Shaping a nanobody against a cystatin-A-like protein

The starting design is a nanobody set against a cystatin-A-like protein from the carp family, Cyprinidae, which it meets with both its framework and its CDR loops.

Target sequence: MSNFGGWSDIKLFNPEVKRICFEVRPEIEKKIGTDFKIFIPVVYSSQLVAGKNYMFKVLVNVDGDGVCVHALIFQALPCDGGELIVTEIQYPKSVDDPLIPPEHLQK

Starting nanobody: EVQLVESGGGLVQAGGSLGLSCSASGLTGPPKASGWYRQAPGKQREFVARIKSDGSIKYADTVKGRFTISRDNAKNTVYLQMNSLKPEDTAVYYCSSKVSIIKQYWGQGTLVTVSS

Backbone model:
């Protein structure tokens, strides 16, 4: 079930989306309270709103079966300043956990 | 056309056992991983168990020791034996075949109800 209402299929990162993911890395680390030794974007999904929502799966620990962060990012429209806001974090997650947007955004 | 079909769901009393199976057709090659997920009413779909092509197995902590995943490659079928069932195991169970990092097929689901 890769399609939730208004969300894209699961995708590989491209250069533009990867840049966004690394730009928000410091805020993700701050909200979790740790500096990750690795930070590897794995896959993402996006949703068009008045701006854009992204749901990122990021591998942050390769020990054992791997540990991921699932992060929700809002990108404001350019006319609203284009700000990137980390709106939700799910951590720890495993590689096998499905990338699921928050329930209030699935409609 | 890829199809995954679950069977074996039903009503069972707490402490009981139930076996699920998932038959796959239409795959062009062996999947990288096959597994089971579940979704309880009002909750998000969650991981239960998976078996990789190399035979390695992983379970969710909540089912470890009670559930067993297995595979029959000749039949393209994956099984989930569920023992010592609890009411908290009540959910729709979905089988899955992951063929790449971005491509994962899902079955329609089979309902498991565990009564107290």
């Amino acid at each position: 079930m890769s399609n939730f209402g208004g969300w894209s299929d699961i995708k590989l990162f491209n250069p533009e989306v990867k840049r966004i993911c690394f730009e928000v890395r410091p805020e993700i680390e701050k909200k979790i309270g740790t500096d990750f030794k690795i930070f590897i974007p794995v896959v993402y999904s996006s949703q068009l709103v008045a701006g854009k929502n992204y749901m990122f799966k990021v591998l942050v620990n390769v020990d054992g079966d791997g540990v991921c962060v699932h992060a929700l990012i809002f990108q404001a429209l350019p006319c609203d300043g284009g700000e990137l806001i980390v709106t939700e974090i799910q951590y720890p997650k495993s590689v096998d956990d499905p990338l699921i947007p928050p329930e209030h955004l699935q409609k | 056309e890829v199809q995954l079909v679950e069977s074996g769901g039903g009503l069972v009393q707490a402490g009981g056992s139930l076996g699920l199976s998932c038959s796959a057709s239409g795959l062009t090659g062996p999947p990288k991983a096959s597994g089971w997920y579940r979704q309880a009413p009002g909750k998000q779909r969650e991981f239960v168990a998976r078996i990789k092509s190399d035979g390695s197995i992983k379970y969710a902590d909540t089912v470890k020791g009670r559930f067993t995943i297995s595979r029959d490659n000749a039949k393209n079928t994956v099984y989930l034996q569920m023992n010592s069932l609890k009411p908290e195991d009540t959910a729709v169970y979905y089988c899955s075949s992951k063929v790449s990092i971005i491509k994962q097929y899902w079955g329609q689901g089979t309902l498991v109800t565990v009564s107290s």

Residues are numbered sequentially along each chain, not by an antibody convention. Nothing here is measured in the laboratory: all structures and binding outcomes are computational predictions.

The binder's R50 and K58, in CDR2, form salt bridges with target D96. From the framework, F47 rests against that aspartate and Y37 hydrogen-bonds to its backbone, while Y37, Q44 and R45 touch target P98, I100 and M1, respectively. In CDR3, I101 lies against target V42 and V43, and I102 against target I10, K11 and L12. Each trial edits the binder and is compared with the reference, the best design so far.

1. K52→R changes a CDR2 lysine that has no steady contact with the target. The variant scores about level with the reference, and the edit is not kept. Arginine finds no lasting partner either, so exchanging one positive side chain for another seems to matter little in this pose.

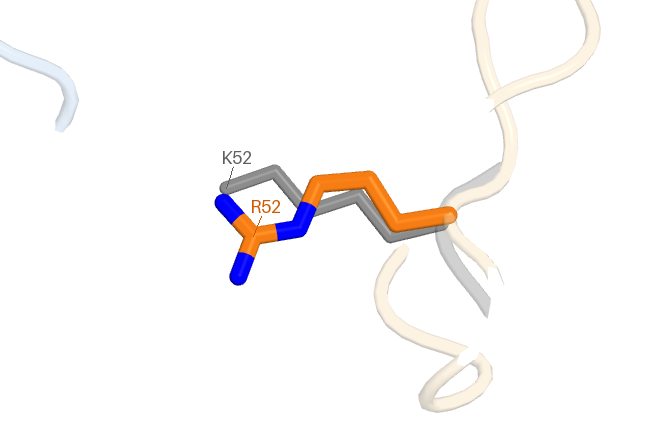
K52→R, with the old side chain gray and the new one orange; target residues are blue in the close-ups, but none is near enough to appear here. These views use one predicted model apiece and draw its polar contacts as dashes; the description keeps to bonds found in a majority of the models.

2. R50→H replaces the CDR2 arginine that pairs with target D96. It scores far below the reference, and the complex has no reliable predicted arrangement. Histidine is shorter and mostly uncharged at neutral pH, so it probably cannot sustain the salt bridge.

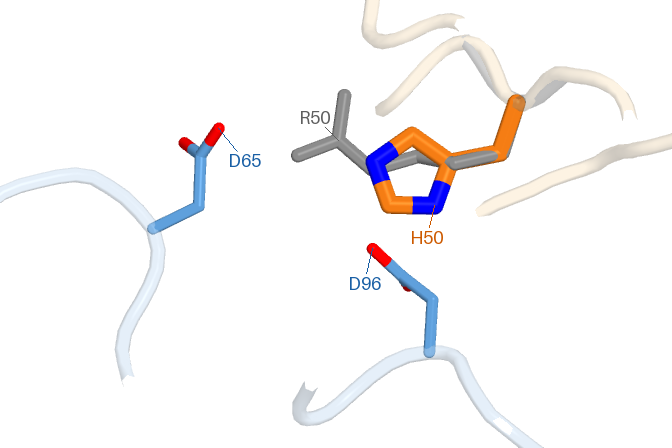
R50→H beside target D65 and D96.

3. R50→K puts another positive residue in place of the same partner of target D96. This variant is far inferior by the score, with no dependable pose. Charge alone appears insufficient: arginine's longer reach and flat guanidinium group, which can offer a carboxylate two hydrogen bonds, may be what counts.

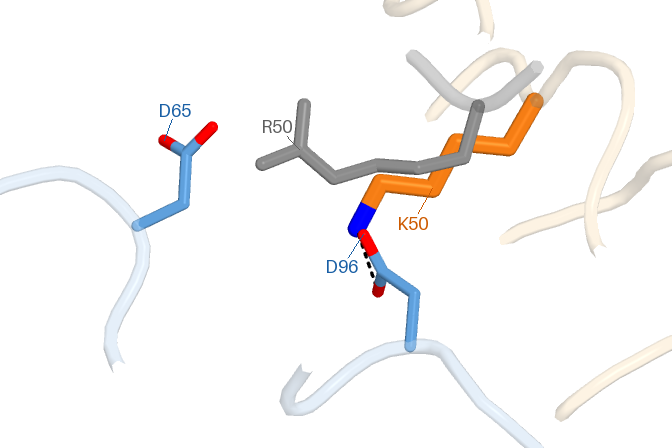
R50→K with target D65 and D96.

4. I102→D alters the CDR3 isoleucine lying against target I10, K11 and L12. The score falls far below that of the reference, and the binder cannot be placed with confidence. Although target K11 is positive, its neighbors are hydrophobic, and pulling a carboxylate out of water to sit against them is likely costly.

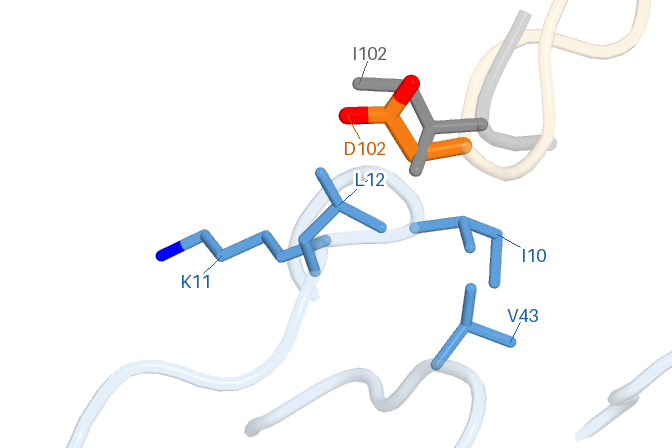
I102→D among target I10, K11, L12 and V43.

5. K58→H replaces a CDR2 lysine that touches target D65, hydrogen-bonds to S94 and forms a salt bridge with D96. The variant scores above the reference and takes its place. H58 only grazes target D65, but other binder residues gain contacts: Y37 hydrogen-bonds to target D97, and R50 now rests against D96 while pairing with D97. Removing the lysine may let the acidic loop settle more favorably around R50. Giving up a salt bridge can pay when the rest of the interface adjusts.

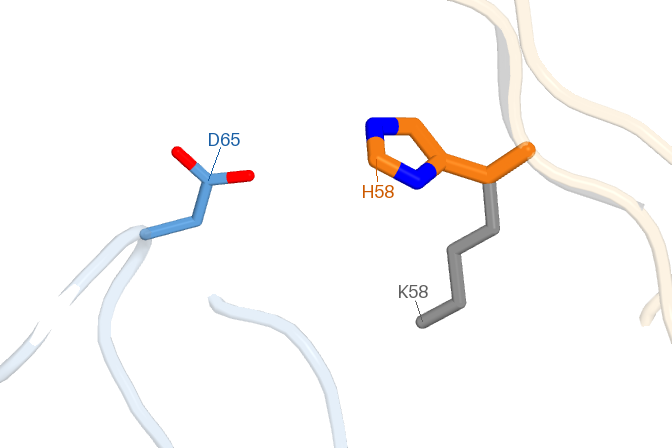
K58→H next to target D65.

6. I102→W enlarges the side chain that, in the new reference, touches target I10 and L12. By the score it is far inferior, and no convincing pose emerges. Tryptophan is hydrophobic, but its rigid double ring is probably too bulky for this patch.

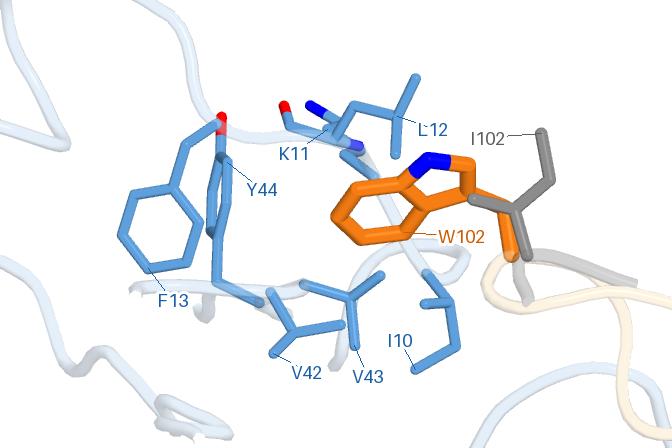
I102→W with nearby target residues, including I10, L12, V42 and V43.

7. R50→I exchanges the arginine that now lies against target D96 and pairs with D97. The result scores far below the reference and leaves the binder's placement uncertain. A branched hydrocarbon offers neither charge nor hydrogen bonds to these aspartates, which likely explains the drop.

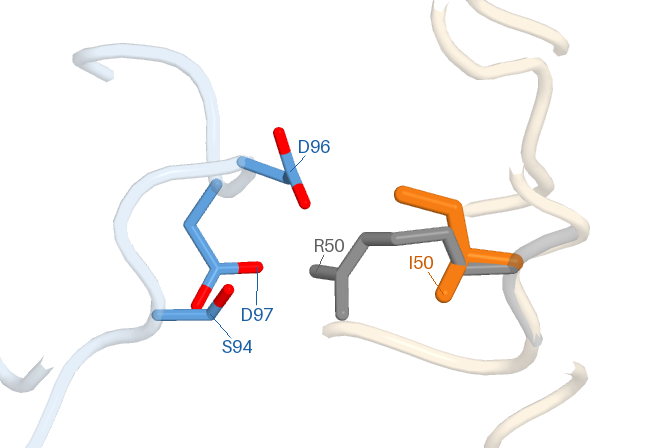
R50→I near target S94, D96 and D97.

8. R50→H is tried again, now with H58 present and the arginine contacting both target D96 and D97. Once more the variant is far inferior by the score, without a trustworthy pose. The rearranged contacts seem to leave histidine no better able to stand in for arginine.

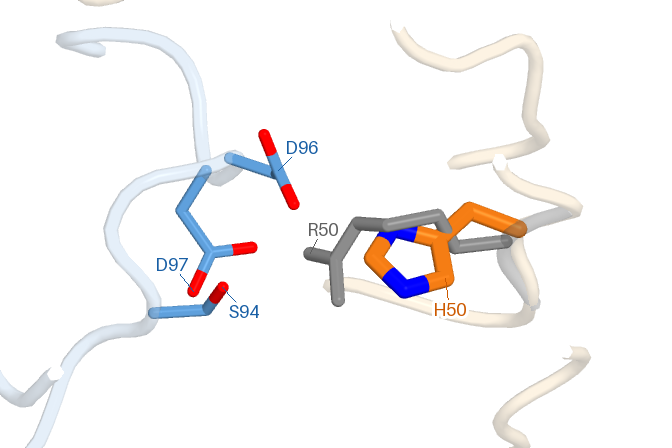
R50→H near target S94, D96 and D97.

9. S96→D changes a binder serine in CDR3 that makes no persistent target contact. It scores below the reference. The new aspartate just brushes target P98, which does not explain the result by itself. One possibility is repulsion from the target's nearby D96 and D97.

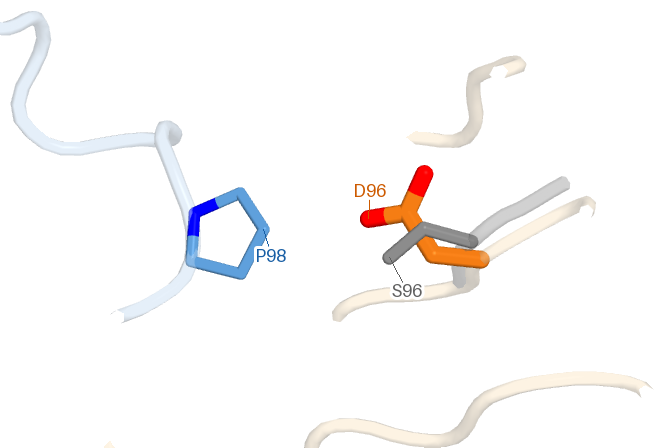
Binder S96→D beside target P98.

10. R50→S puts a small polar residue where arginine meets target D96 and D97. The variant lands far below the reference in score, and its pose is unresolved. Serine can hydrogen-bond, but it is neutral and presumably too short to span the gap.

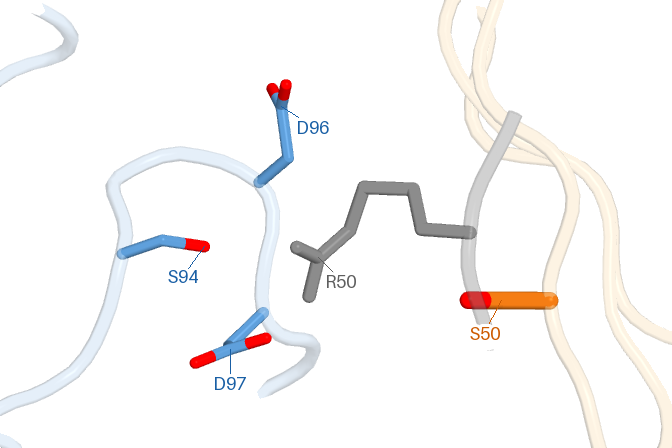
R50→S with target S94, D96 and D97.

11. R50→L substitutes leucine for the arginine that rests on target D96 and pairs with D97. It scores far below the reference, again with no reliable placement. Leucine might mimic arginine's hydrocarbon stem, but not its tip. Taken together, the substitutions here suggest that length, charge and hydrogen-bond geometry are needed at once.

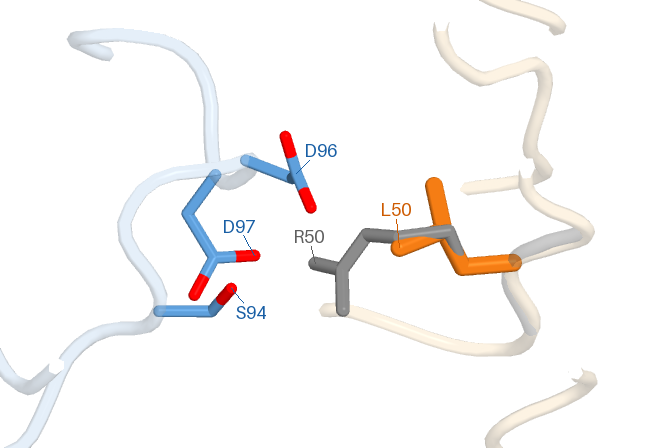
R50→L with target S94, D96 and D97.

12. Q104→F changes a CDR3 glutamine that lies against target P98. This design is superior by the score and becomes the reference, retaining H58. F104 spreads across target D96, D97 and P98. Meanwhile, binder K98 gains close contact with target D96 and loses a hydrogen bond to the backbone of V95. The broad ring probably covers the loop better than glutamine does, and aromatic rings often fit well against proline.

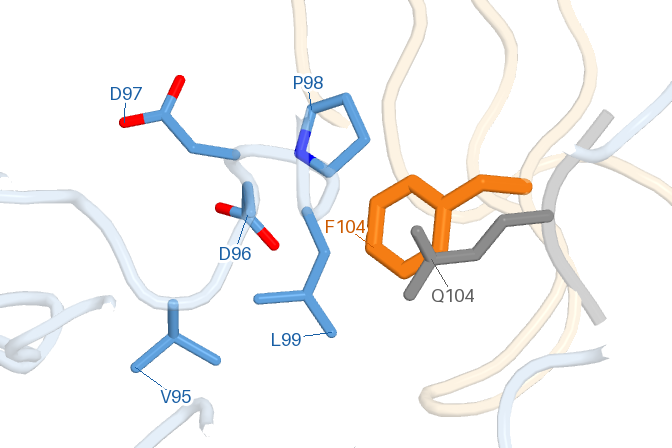
Q104→F along the target loop from V95 to L99.

13. Y105→F removes the hydroxyl from a CDR3 tyrosine that only skims target M1 and S2. The score is essentially unchanged, so the reference keeps tyrosine. F105 sits against target M1, but neither that contact nor the hydroxyl appears to contribute much.

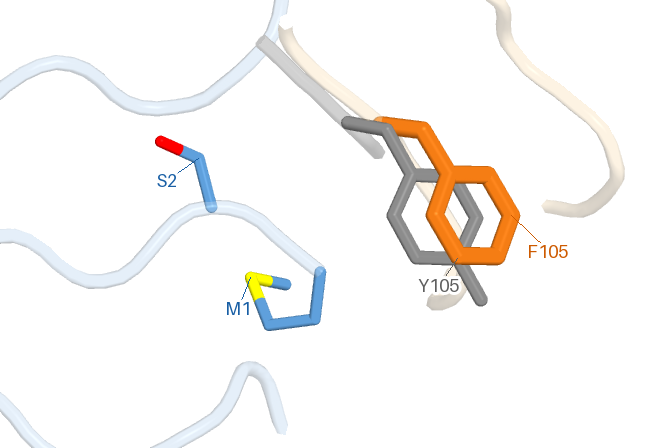
Y105→F near target M1 and S2.

14. K98→Y replaces a CDR3 lysine that lies against target D96 and forms a salt bridge with it. The variant scores far below the reference. Y98 still touches that aspartate, but the charge pairing is gone. Binder A33 loses contact with target D96, and F104 with D96 and D97, although I101 gains contact with target V42. The likely cost is the lost salt bridge, compounded by a ring that displaces its neighbors.

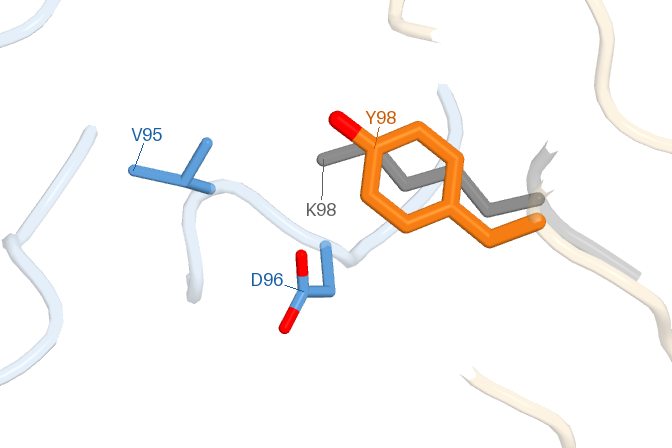
K98→Y beside target V95 and D96.

15. F104→K puts a positive side chain in place of the ring covering target D96, D97 and P98. It is far inferior by the score, and no pose can be assigned with confidence. Despite the nearby aspartates, this position seems to favor neutral surface contact, which glutamine supplies and phenylalanine extends. Lysine may also crowd the positive charges of binder R50 and K98.

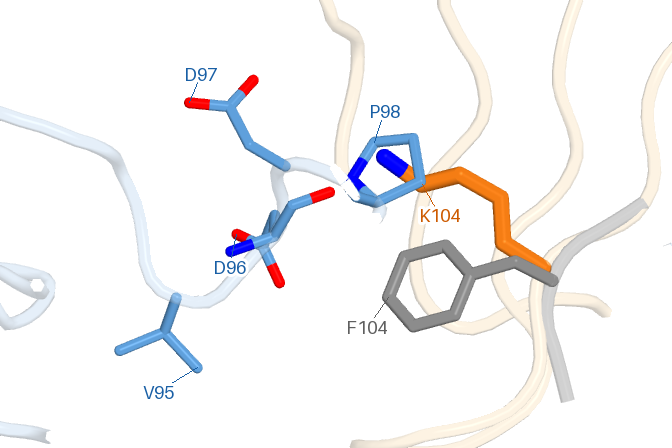
F104→K along the target loop from V95 to P98.

16. I102→V trims one carbon from the isoleucine touching target I10 and L12. The two designs score about the same, and isoleucine stays. Valine keeps both contacts, which suggests that a compact, branched hydrophobic residue is enough here.

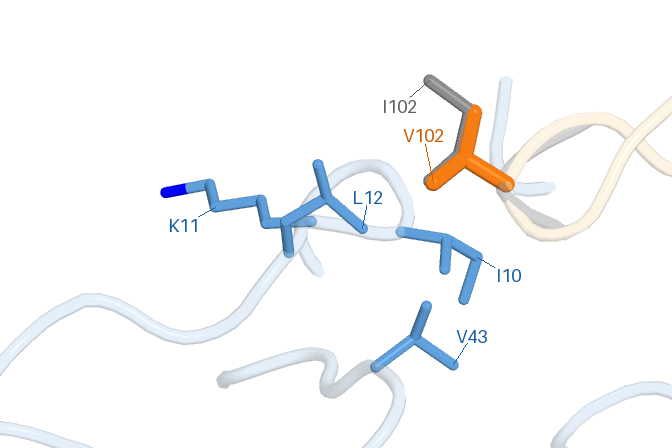
I102→V among target I10, K11, L12 and V43.

The best design overall is that of trial 12, carrying K58→H + Q104→F. It scores far above the starting design, and its predicted interface is moderately confident.

Final nanobody: EVQLVESGGGLVQAGGSLGLSCSASGLTGPPKASGWYRQAPGKQREFVARIKSDGSIHYADTVKGRFTISRDNAKNTVYLQMNSLKPEDTAVYYCSSKVSIIKFYWGQGTLVTVSS

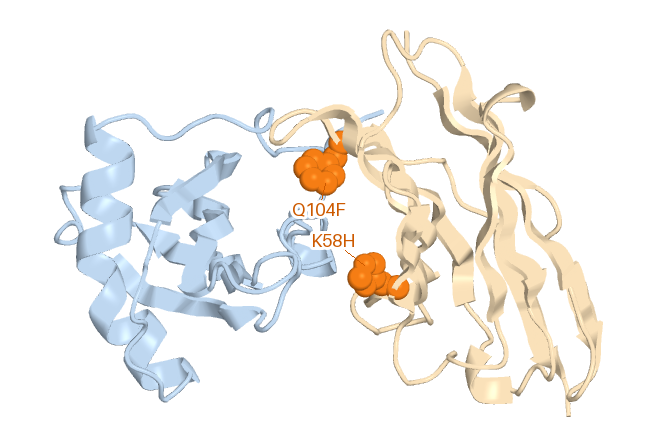
The whole final complex, with the target pale blue, the binder pale orange and the side chains that differ from the start as orange spheres.

The predictions favor a binder built around the target's D96–D97–P98 loop. Binder R50 pairs with target D97 and K98 with target D96, while F104 covers all three loop residues. Arginine is preferred at 50 over every alternative tried, even lysine, and lysine over tyrosine at 98. At 58, histidine is favored over lysine and hydrogen-bonds to target D65 in the final model. That model also shows binder K52, initially without a partner, forming salt bridges with target D65 and D96.

A second, hydrophobic patch at target I10, L12 and V43 receives binder I101 and I102, and position 102 suits isoleucine or valine. Framework residues Y37, Q44, R45 and W106 add contacts around target F4, D97, P98 and I100, though no trial tests them.

The predictions argue against aspartate or a bulky ring at binder position 102, aspartate at 96 and lysine at 104. They favor positive charge placed precisely at the target's aspartates, with neutral, well-fitting side chains around it.